# Substitutions in a minibinder against a YbaK domain protein

The target was a bacterial YbaK/aminoacyl-tRNA synthetase-associated domain-containing protein.

Target sequence: MILERIRELLTTHELPFCELHHPPTRTSRDSARERGEPLEIGGKALLIKVDDRFALFVLSAARRLDSKALRRSVGARKSRFATPEELAALTGGLVPGSVPPFGEPILPFPLIADASVLANARIAFNAGSLTDSIVLATADWAKVARPRVLEFTTTP

Starting binder sequence: MKKSKEYRKVAEAFHKLIEAAAEKGNSKALTILIKLYQLFDKEGKKGELNDKKFKKFTKALEKIQKKLEKAKKQ

Predicted starting complex, target first:
């Protein structure tokens, strides 16, 4: 299970984190409410097809994806979201909103973080389900997630 | 809020060094870089960045970069 694998990763590296169990959340605002956390520390992980490959893009929940900036930042001609069916097939059953901000070895994709994620002292995310969140220091997340860092968002 | 050429240059240096520190597994450098980036971002949002502060951040990044280059390899 993805939640258990994330727990193991964090525990093995002796990184402190908070885990929260809550009613299912499907929007970033719902997640922030149920966690009792500011919207901006929500790390929204999106599976996006860039040309012929899928990659995970993580941005602050307070930001909006800028598709043109995304394509420029990775040198892609085309980009689109994975469909829910593609997401489930490629991740072993994850649904939109449940995707954690972790690439290899948790999910088989490269991980790219928007600079807005690093600007926050903490990151909060749904950890492989709509009912389970993890919150930890951004620096600790970066130690184990090892993202590329680009700029691909704008303010809503 | 307008992003100056100096701002973008310093921000890009942060991004590259954070990425490099994470790749090398240098937890200490990574933590320092991210904390400094958060300060840089906060000051930028407050309109408090000037040429003196850009130079100060640049010097700090140069010191961290040298330290990262001398650190043990994995």
């Amino acid at each position: 299970m993805i939640l258990e694998r994330i727990r193991e990763l964090l525990t093995t590296h002796e990184l402190p984190f908070c885990e929260l169990h809550h009613p299912p959340t499907r929007t970033s605002r719902d997640s922030a409410r149920e966690r009792g956390e500011p919207l901006e520390i929500g790390g929204k992980a999106l599976l996006i097809k860039v040309d012929d490959r899928f990659a995970l893009f993580v941005l602050s929940a307070a930001r909006r994806l800028d598709s043109k900036a995304l394509r420029r930042s990775v040198g892609a001609r085309k980009s689109r979201f994975a469909t829910p069916e593609e997401l489930a097939a490629l991740t072993g059953g994850l649904v939109p909103g449940s995707v954690p901000p972790f690439g290899e070895p948790i999910l088989p994709f490269p991980l790219i973080a928007d600079a807005s994620v690093l600007a926050n002292a903490r990151i909060a995310f749904n950890a492989g389900s709509l009912t389970d969140s993890i919150v930890l220091a951004t620096a600790d997340w970066a130690k184990v997630a090892r993202p590329r860092v680009l700029e691909f968002t704008t303010t809503p | 809020m307008k992003k100056s050429k100096e701002y973008r240059k310093v921000a890009e240096a942060f991004h590259k060094l954070i990425e490099a520190a994470a790749e090398k597994g240098n937890s200490k450098a990574l933590t320092i870089l991210i904390k400094l980036y958060q300060l840089f971002d906060k000051e930028g949002k407050k309109g408090e960045l000037n040429d003196k502060k850009f130079k100060k951040f640049t010097k700090a990044l140069e010191k961290i970069q040298k330290k990262l280059e001398k650190a043990k390899k994995q």

All structures and changes in binding described here were predicted by computer rather than measured in the laboratory.

## Step 1: A22->Y + I34->W

In the starting design, the first baseline, A22 on binder helix 1 rested against target R146, and I34 on helix 2 against target A139. Replacing both with aromatic residues was predicted to be strongly deleterious, and the baseline was kept. The variant could not be placed reliably on the target, so its contacts were unknown. One or both rings may have been too large for the available space.

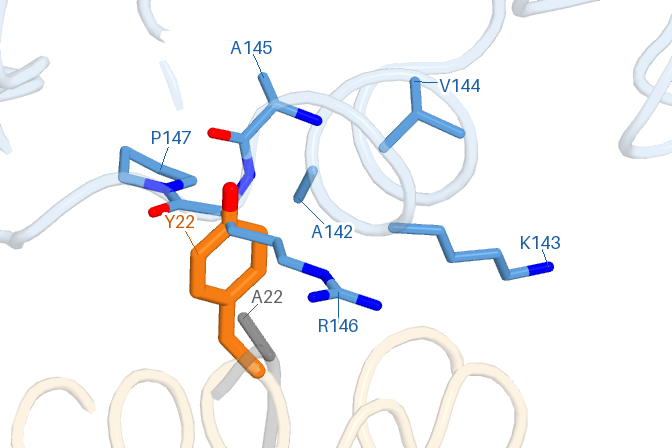
A22->Y, overlaid on the baseline pose near target A142, K143, R146 and P147, with the old side chain in gray, the new one in orange and target residues in blue. Dashes in these pictures mark polar contacts in a single prediction; the discussion ignores those that don't recur across predictions.

## Step 2: T31->A + I34->V

Two side chains on binder helix 2 were shortened: T31, which hydrogen-bonded to target K143, and I34, which met target A139. The predicted effect was strongly deleterious, and neither substitution was retained.

A31 lacked the hydroxyl for the hydrogen bond and only grazed target A139. V34 still reached A139, and binder Y37 gained contact with target A115. The missing bond, thinner nonpolar packing at position 34, or both could have been responsible.

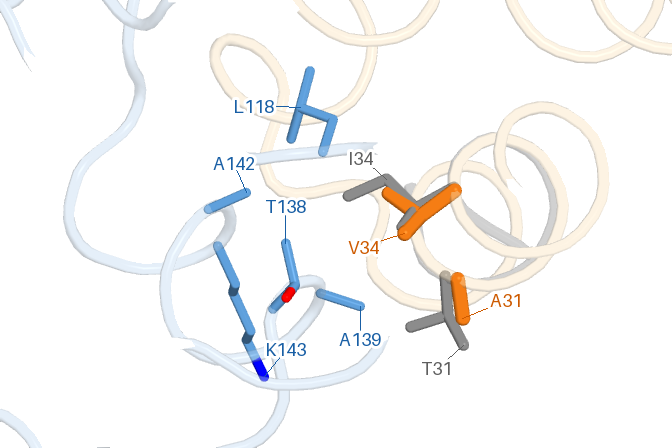
T31->A + I34->V beside target L118, T138, A139, A142 and K143.

## Step 3: I34->T + Q38->F

Binder I34 lay against target A139. One turn along helix 2, Q38 hydrogen-bonded to the target backbone at L118 and N120 and touched A119. This pair was also predicted to be strongly deleterious and was discarded.

No dependable model of the complex emerged. Threonine is smaller and more polar than isoleucine, and a phenylalanine ring cannot reproduce glutamine's hydrogen bonds, so either change might have loosened the hold of helix 2.

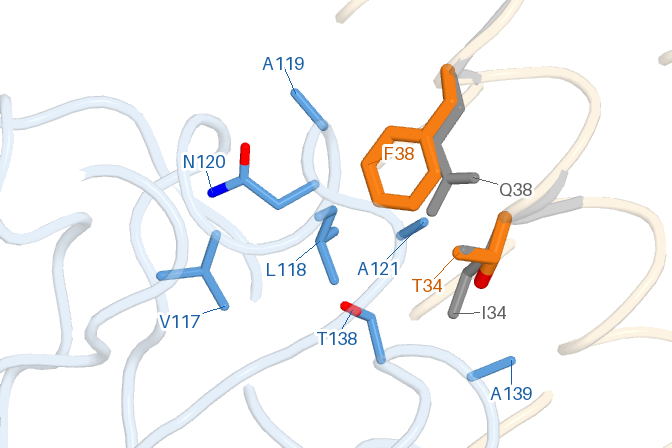
I34->T + Q38->F, overlaid on the baseline pose near target L118, A119, N120 and A139.

## Step 4: H15->L + E19->N

On binder helix 1, H15 contacted target A115, V149 and E151, while E19 lay against target R148 and hydrogen-bonded to the backbone of V149. The substitutions were predicted to be beneficial, and the variant became the baseline.

L15 kept the contacts with A115 and E151. N19 preserved the backbone hydrogen bond and packed against V149 instead of R148. Elsewhere, binder A22 and L30 lost their packing against target R146 and K143, respectively. A short, neutral amide may have suited the edge of the target strand, although the contacts did not clearly explain the gain or assign it to either substitution.

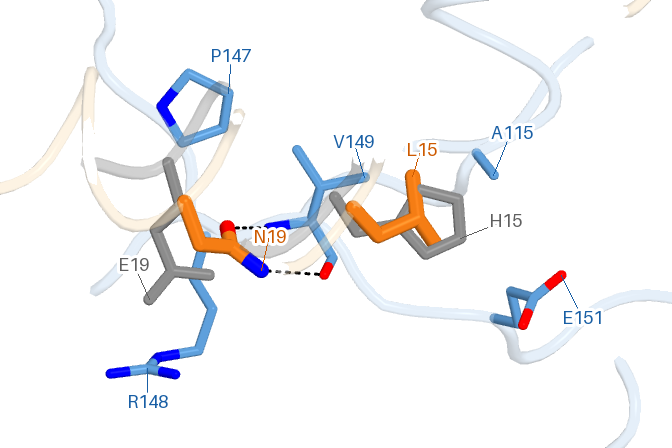
H15->L + E19->N with target A115, R148, V149 and E151.

## Step 5: A11->F + A22->I

Two alanines on binder helix 1 were enlarged. A11 had no stable target contact, and A22 hydrogen-bonded through its backbone to target R146. A beneficial effect was predicted, so both substitutions joined L15 and N19 in the baseline.

F11 took over the packing against target A115 and E151 from L15. I22 kept the backbone bond and added packing against target R146 and P147. Binder R8 also gained a salt bridge to target E151, while binder L30 packed against target K143 and T31 hydrogen-bonded to it. The larger nonpolar side chains probably filled space that alanine had left open, though their separate contributions were unresolved.

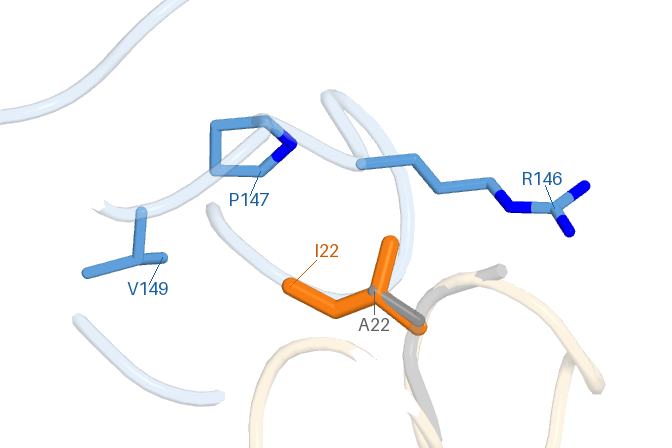
A22->I next to target R146, P147 and V149.

## Step 6: G25->R + I32->Q

G25, in the loop after binder helix 1, just brushed target R146, and I32 on helix 2 had no lasting target contact. The pair was predicted to be neutral, leaving the baseline unchanged.

R25 packed against R146 but brought like charges together, and binder I22 lost its backbone bond to that residue. These effects may have cancelled. Q32 stayed out of the interface.

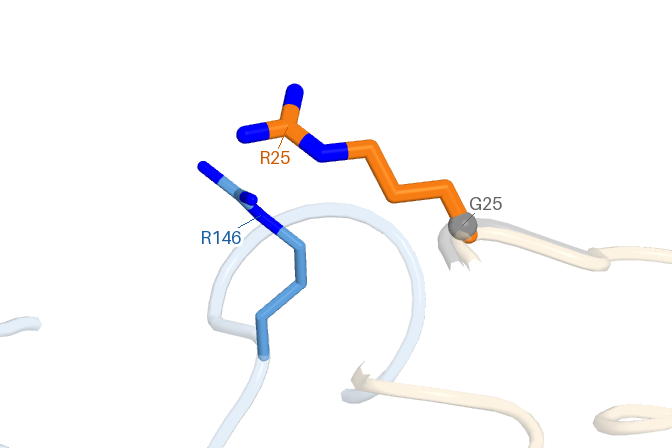
G25->R beside target R146.

## Step 7: S27->N + D41->A

Toward opposite ends of binder helix 2, S27 touched target K143 and D41 touched target A119. The prediction for replacing them was neutral, and the baseline stood.

N27 maintained the K143 contact, A41 scarcely reached A119, and binder T31 lost its hydrogen bond to K143. Neither that bond nor the aspartate side chain appeared essential.

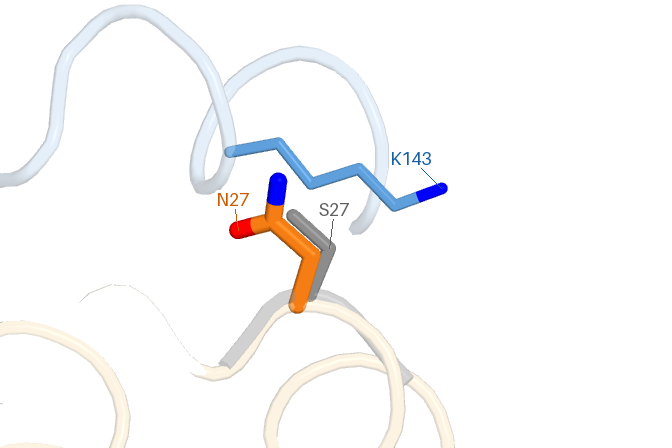
S27->N beside target K143.

## Step 8: G25->R + S27->N

This step combined changes at binder G25, in marginal contact with target R146, and S27, which rested on target K143. Together they were predicted to be neutral and were not adopted.

R25 again lay against the like-charged R146, and binder I22 lost its backbone bond. N27 still met K143, and binder Y37 reached target A115. The added packing apparently did no more than offset the costs.

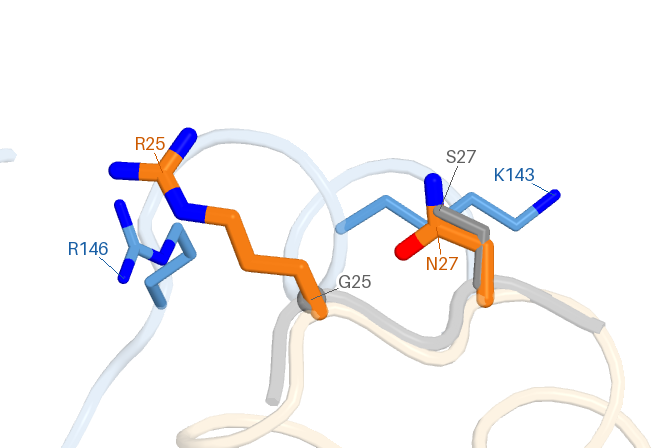
G25->R + S27->N with target K143 and R146.

## Step 9: A20->R + S27->N

A20 on binder helix 1 made no persistent target contact, whereas S27 touched target K143. Predicted binding was essentially unchanged, and the baseline was retained.

R20 found no partner, and N27 took serine's place against K143. The hydrogen bond from binder T31 disappeared, again with no evident penalty.

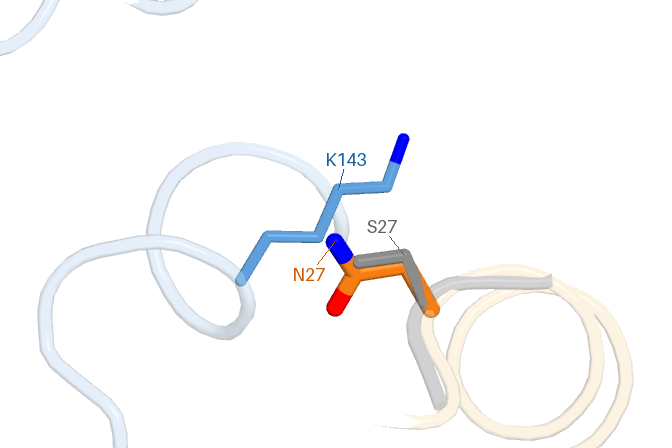
S27->N near target K143.

## Step 10: K35->N + Q65->E

Neither K35 on binder helix 2 nor Q65 on helix 3 consistently touched the target. Their substitution was predicted to be neutral and was not carried forward. The new residues also lay outside the interface, which probably explained why the shift toward negative charge mattered little.

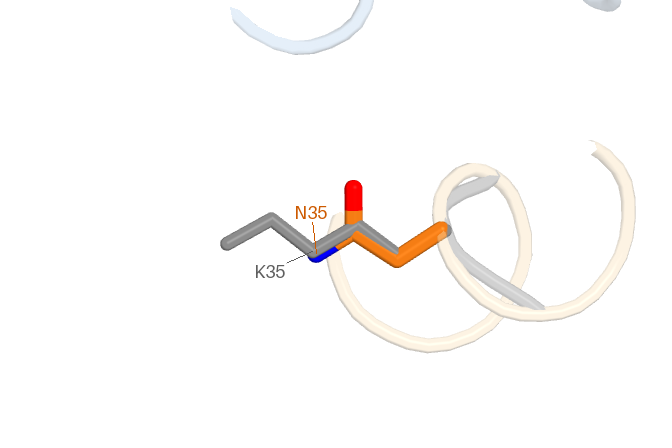
K35->N, with no target residue near enough to be shown.

## Step 11: F11->Y + I34->K

Binder F11 packed against target A115 and E151, and binder I34 against target A139. Adding a hydroxyl at the first site and a positive charge at the second was predicted to be strongly deleterious, so the variant was rejected.

Y11 retained the ring's contacts. K34 touched target L118, T138 and A139 and hydrogen-bonded to the backbone of N120. However, target L118 lost its packing with binder I18 and its backbone bond with Q38, and binder T31 lost its bond to target K143. Lysine was the likelier cause, since a charge in a largely nonpolar site is costly to strip of water and can disturb its neighbors.

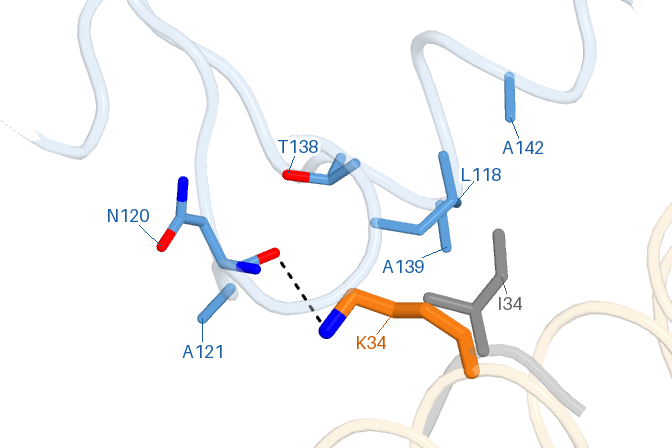
I34->K among target L118, N120, T138 and A139.

## Step 12: R8->D + F11->W

On binder helix 1, R8 formed a salt bridge with target E151, and F11 covered target A115 and E151. The computed effect of changing both was deleterious, and the baseline remained.

W11 kept the packing and added a hydrogen bond to E151, but D8 had no stable partner. Exchanging a favorable charge pair for an acid in the vicinity of E151 plausibly outweighed the new bond, although the bulk of tryptophan may also have contributed.

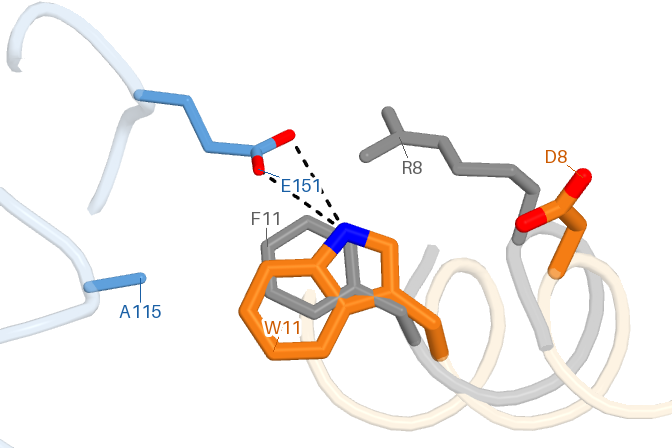
R8->D + F11->W with target A115 and E151.

## Step 13: I18->F + I22->F

I18 on binder helix 1 contacted target L118. One turn away, I22 packed against target R146 and P147 and made a backbone hydrogen bond to R146. Phenylalanine at both positions was predicted to be deleterious, and the isoleucines were kept.

Both rings preserved these contacts and reached target V149, and F22 also met target A142. Binder L15 and Y37 gained packing, but N19 no longer packed against V149 and T31 lost its bond to target K143. The rings may have crowded the interface, touching more of the target while fitting it less well.

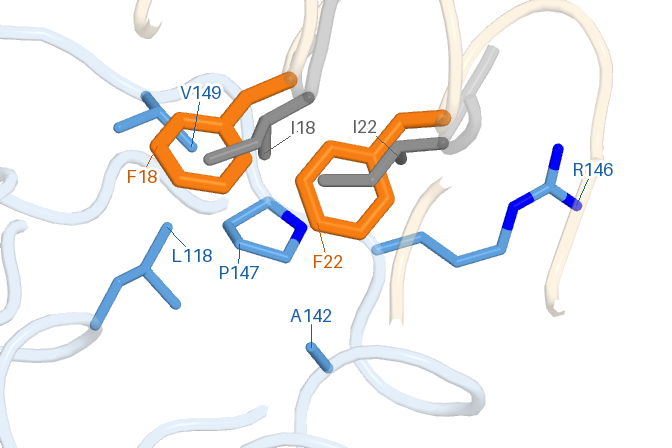
I18->F + I22->F with target L118, A142, R146, P147 and V149.

## Step 14: E6->K + S27->N

E6, early in binder helix 1, had no regular target partner, while S27 lay against target K143. The outcome was predicted to be neutral, and the baseline did not change.

K6 was probably too far from the interface for the charge reversal to matter. N27 held the K143 contact, while the hydrogen bond from binder T31 was lost.

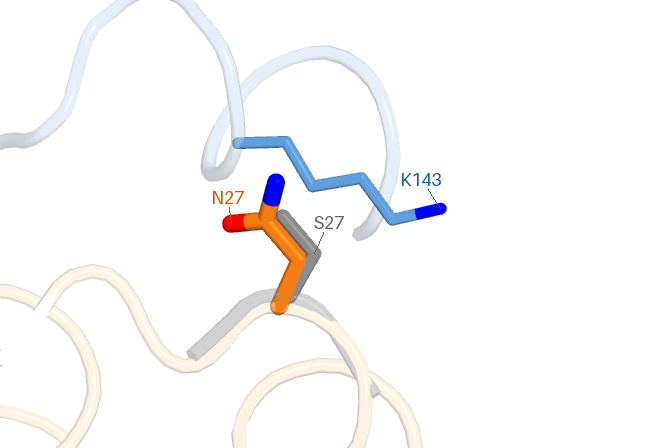
S27->N alongside target K143.

## Step 15: I18->F + I22->W

Binder I18, against target L118, and I22, against target R146 and P147, received another aromatic pair. This combination was predicted to be deleterious and was set aside.

F18 touched target L118 and V149. W22 hydrogen-bonded to the backbone of target R146 and packed against P147 and R148. Binder Y37 reached target A115, but S27 left target K143, and N19 lost both its packing and its hydrogen bond at V149. The added bulk seemed to disturb the seating of helix 1 along the target strand.

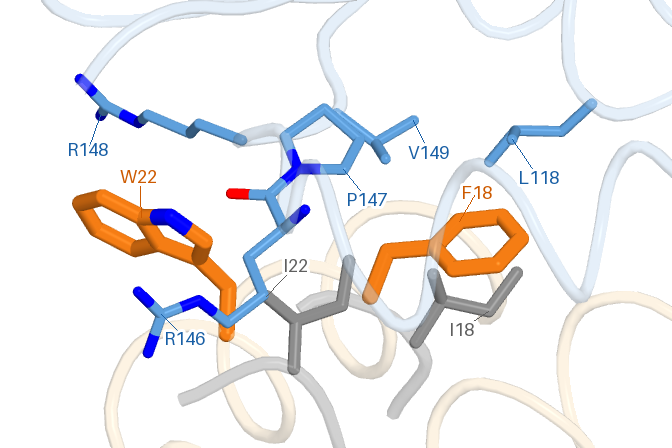
I18->F + I22->W with target L118, R146, P147, R148 and V149.

## Step 16: K3->M + G25->R

K3, near the binder's amino terminus, lacked a stable target contact, and loop residue G25 only skimmed target R146. With a neutral predicted effect, the pair did not replace the baseline.

M3 made a glancing contact with target E151. R25 repeated its apparent trade, gaining packing against R146 at the price of charge repulsion and the backbone bond from binder I22.

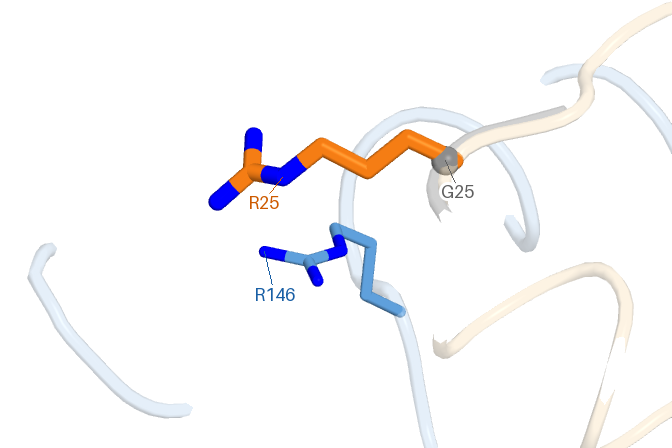
G25->R near target R146.

## Step 17: N26->L + S27->N

Binder loop residue N26 had no sustained target contact, and its neighbor S27 touched target K143. These substitutions were predicted to make no appreciable difference, and neither was kept. L26 remained unengaged and N27 met K143, so the interface apparently had little to gain or lose.

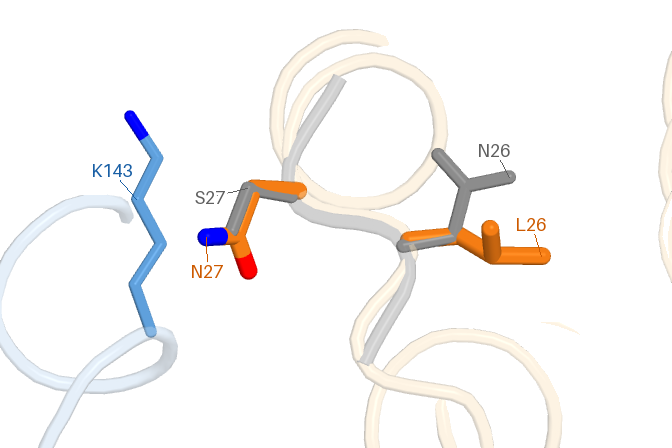
N26->L + S27->N with target K143.

## Step 18: E12->N + N50->T

E12 on binder helix 1 and N50 in a binder loop both lacked consistent target contacts. Replacing them was predicted to be neutral, and the baseline held. Neither N12 nor T50 engaged the target, which was the likely reason.

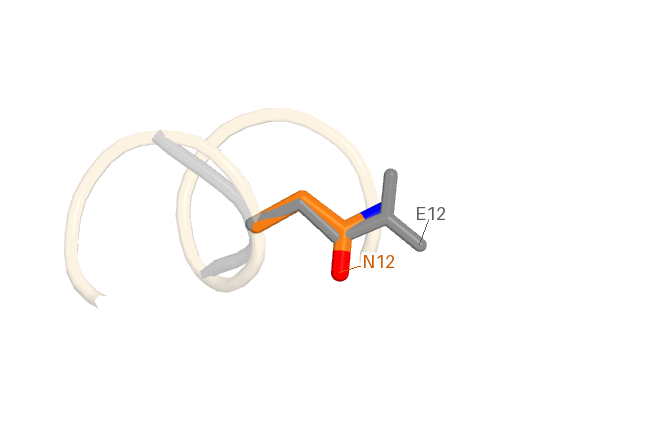
E12->N, with no target residue close enough to appear.

## The final design

The best design was the baseline established in step 5. It carried A11->F + H15->L + E19->N + A22->I, had a confidently modelled interface, and was predicted to bind better than the starting design.

Final binder sequence: MKKSKEYRKVFEAFLKLINAAIEKGNSKALTILIKLYQLFDKEGKKGELNDKKFKKFTKALEKIQKKLEKAKKQ

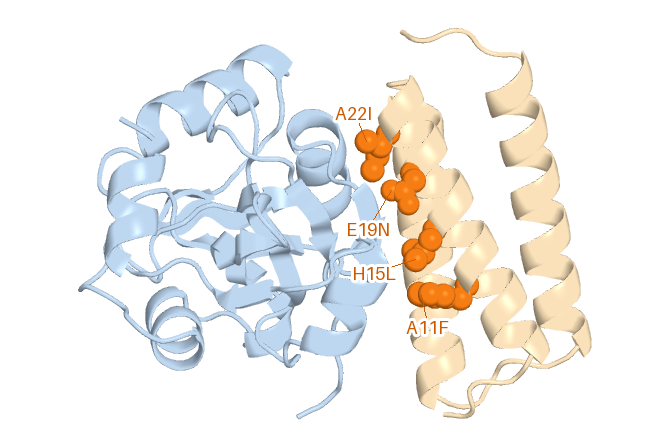
The whole final complex, with the target in pale blue, the binder in pale orange and side chains that differ from the start as orange spheres.

## What the predictions favored

Along binder helix 1, the predictions favored a positive charge at position 8 to pair with target E151, phenylalanine at 11 over target A115 and E151, and a short amide at 19 to hydrogen-bond to the backbone of target V149. Leucine at 15 accompanied that amide but ended without a stable contact. Branched aliphatic side chains suited position 18, against target L118, and position 22, against target R146 and P147.

On binder helix 2, the favored arrangement kept isoleucine at 34 against target A139 and glutamine at 38 bonded to the target backbone at L118 and N120, flanked by packing from binder L30 and Y37. Every variant that altered position 34, whether to a larger, smaller, polar or charged residue, was predicted to be strongly deleterious. Because substitutions always came in pairs, these preferences for individual positions remained inferences.

Changes outside the interface, or at binder positions 25, 27 and 41 on its rim, offered no predicted gain. The changes to avoid were replacing I34, placing aromatic rings at both 18 and 22, and probably reversing the charge at 8 or removing the amide at 38. Overall, the predictions favored nonpolar side chains sized to their sites, supported by hydrogen bonds to the target's exposed backbone.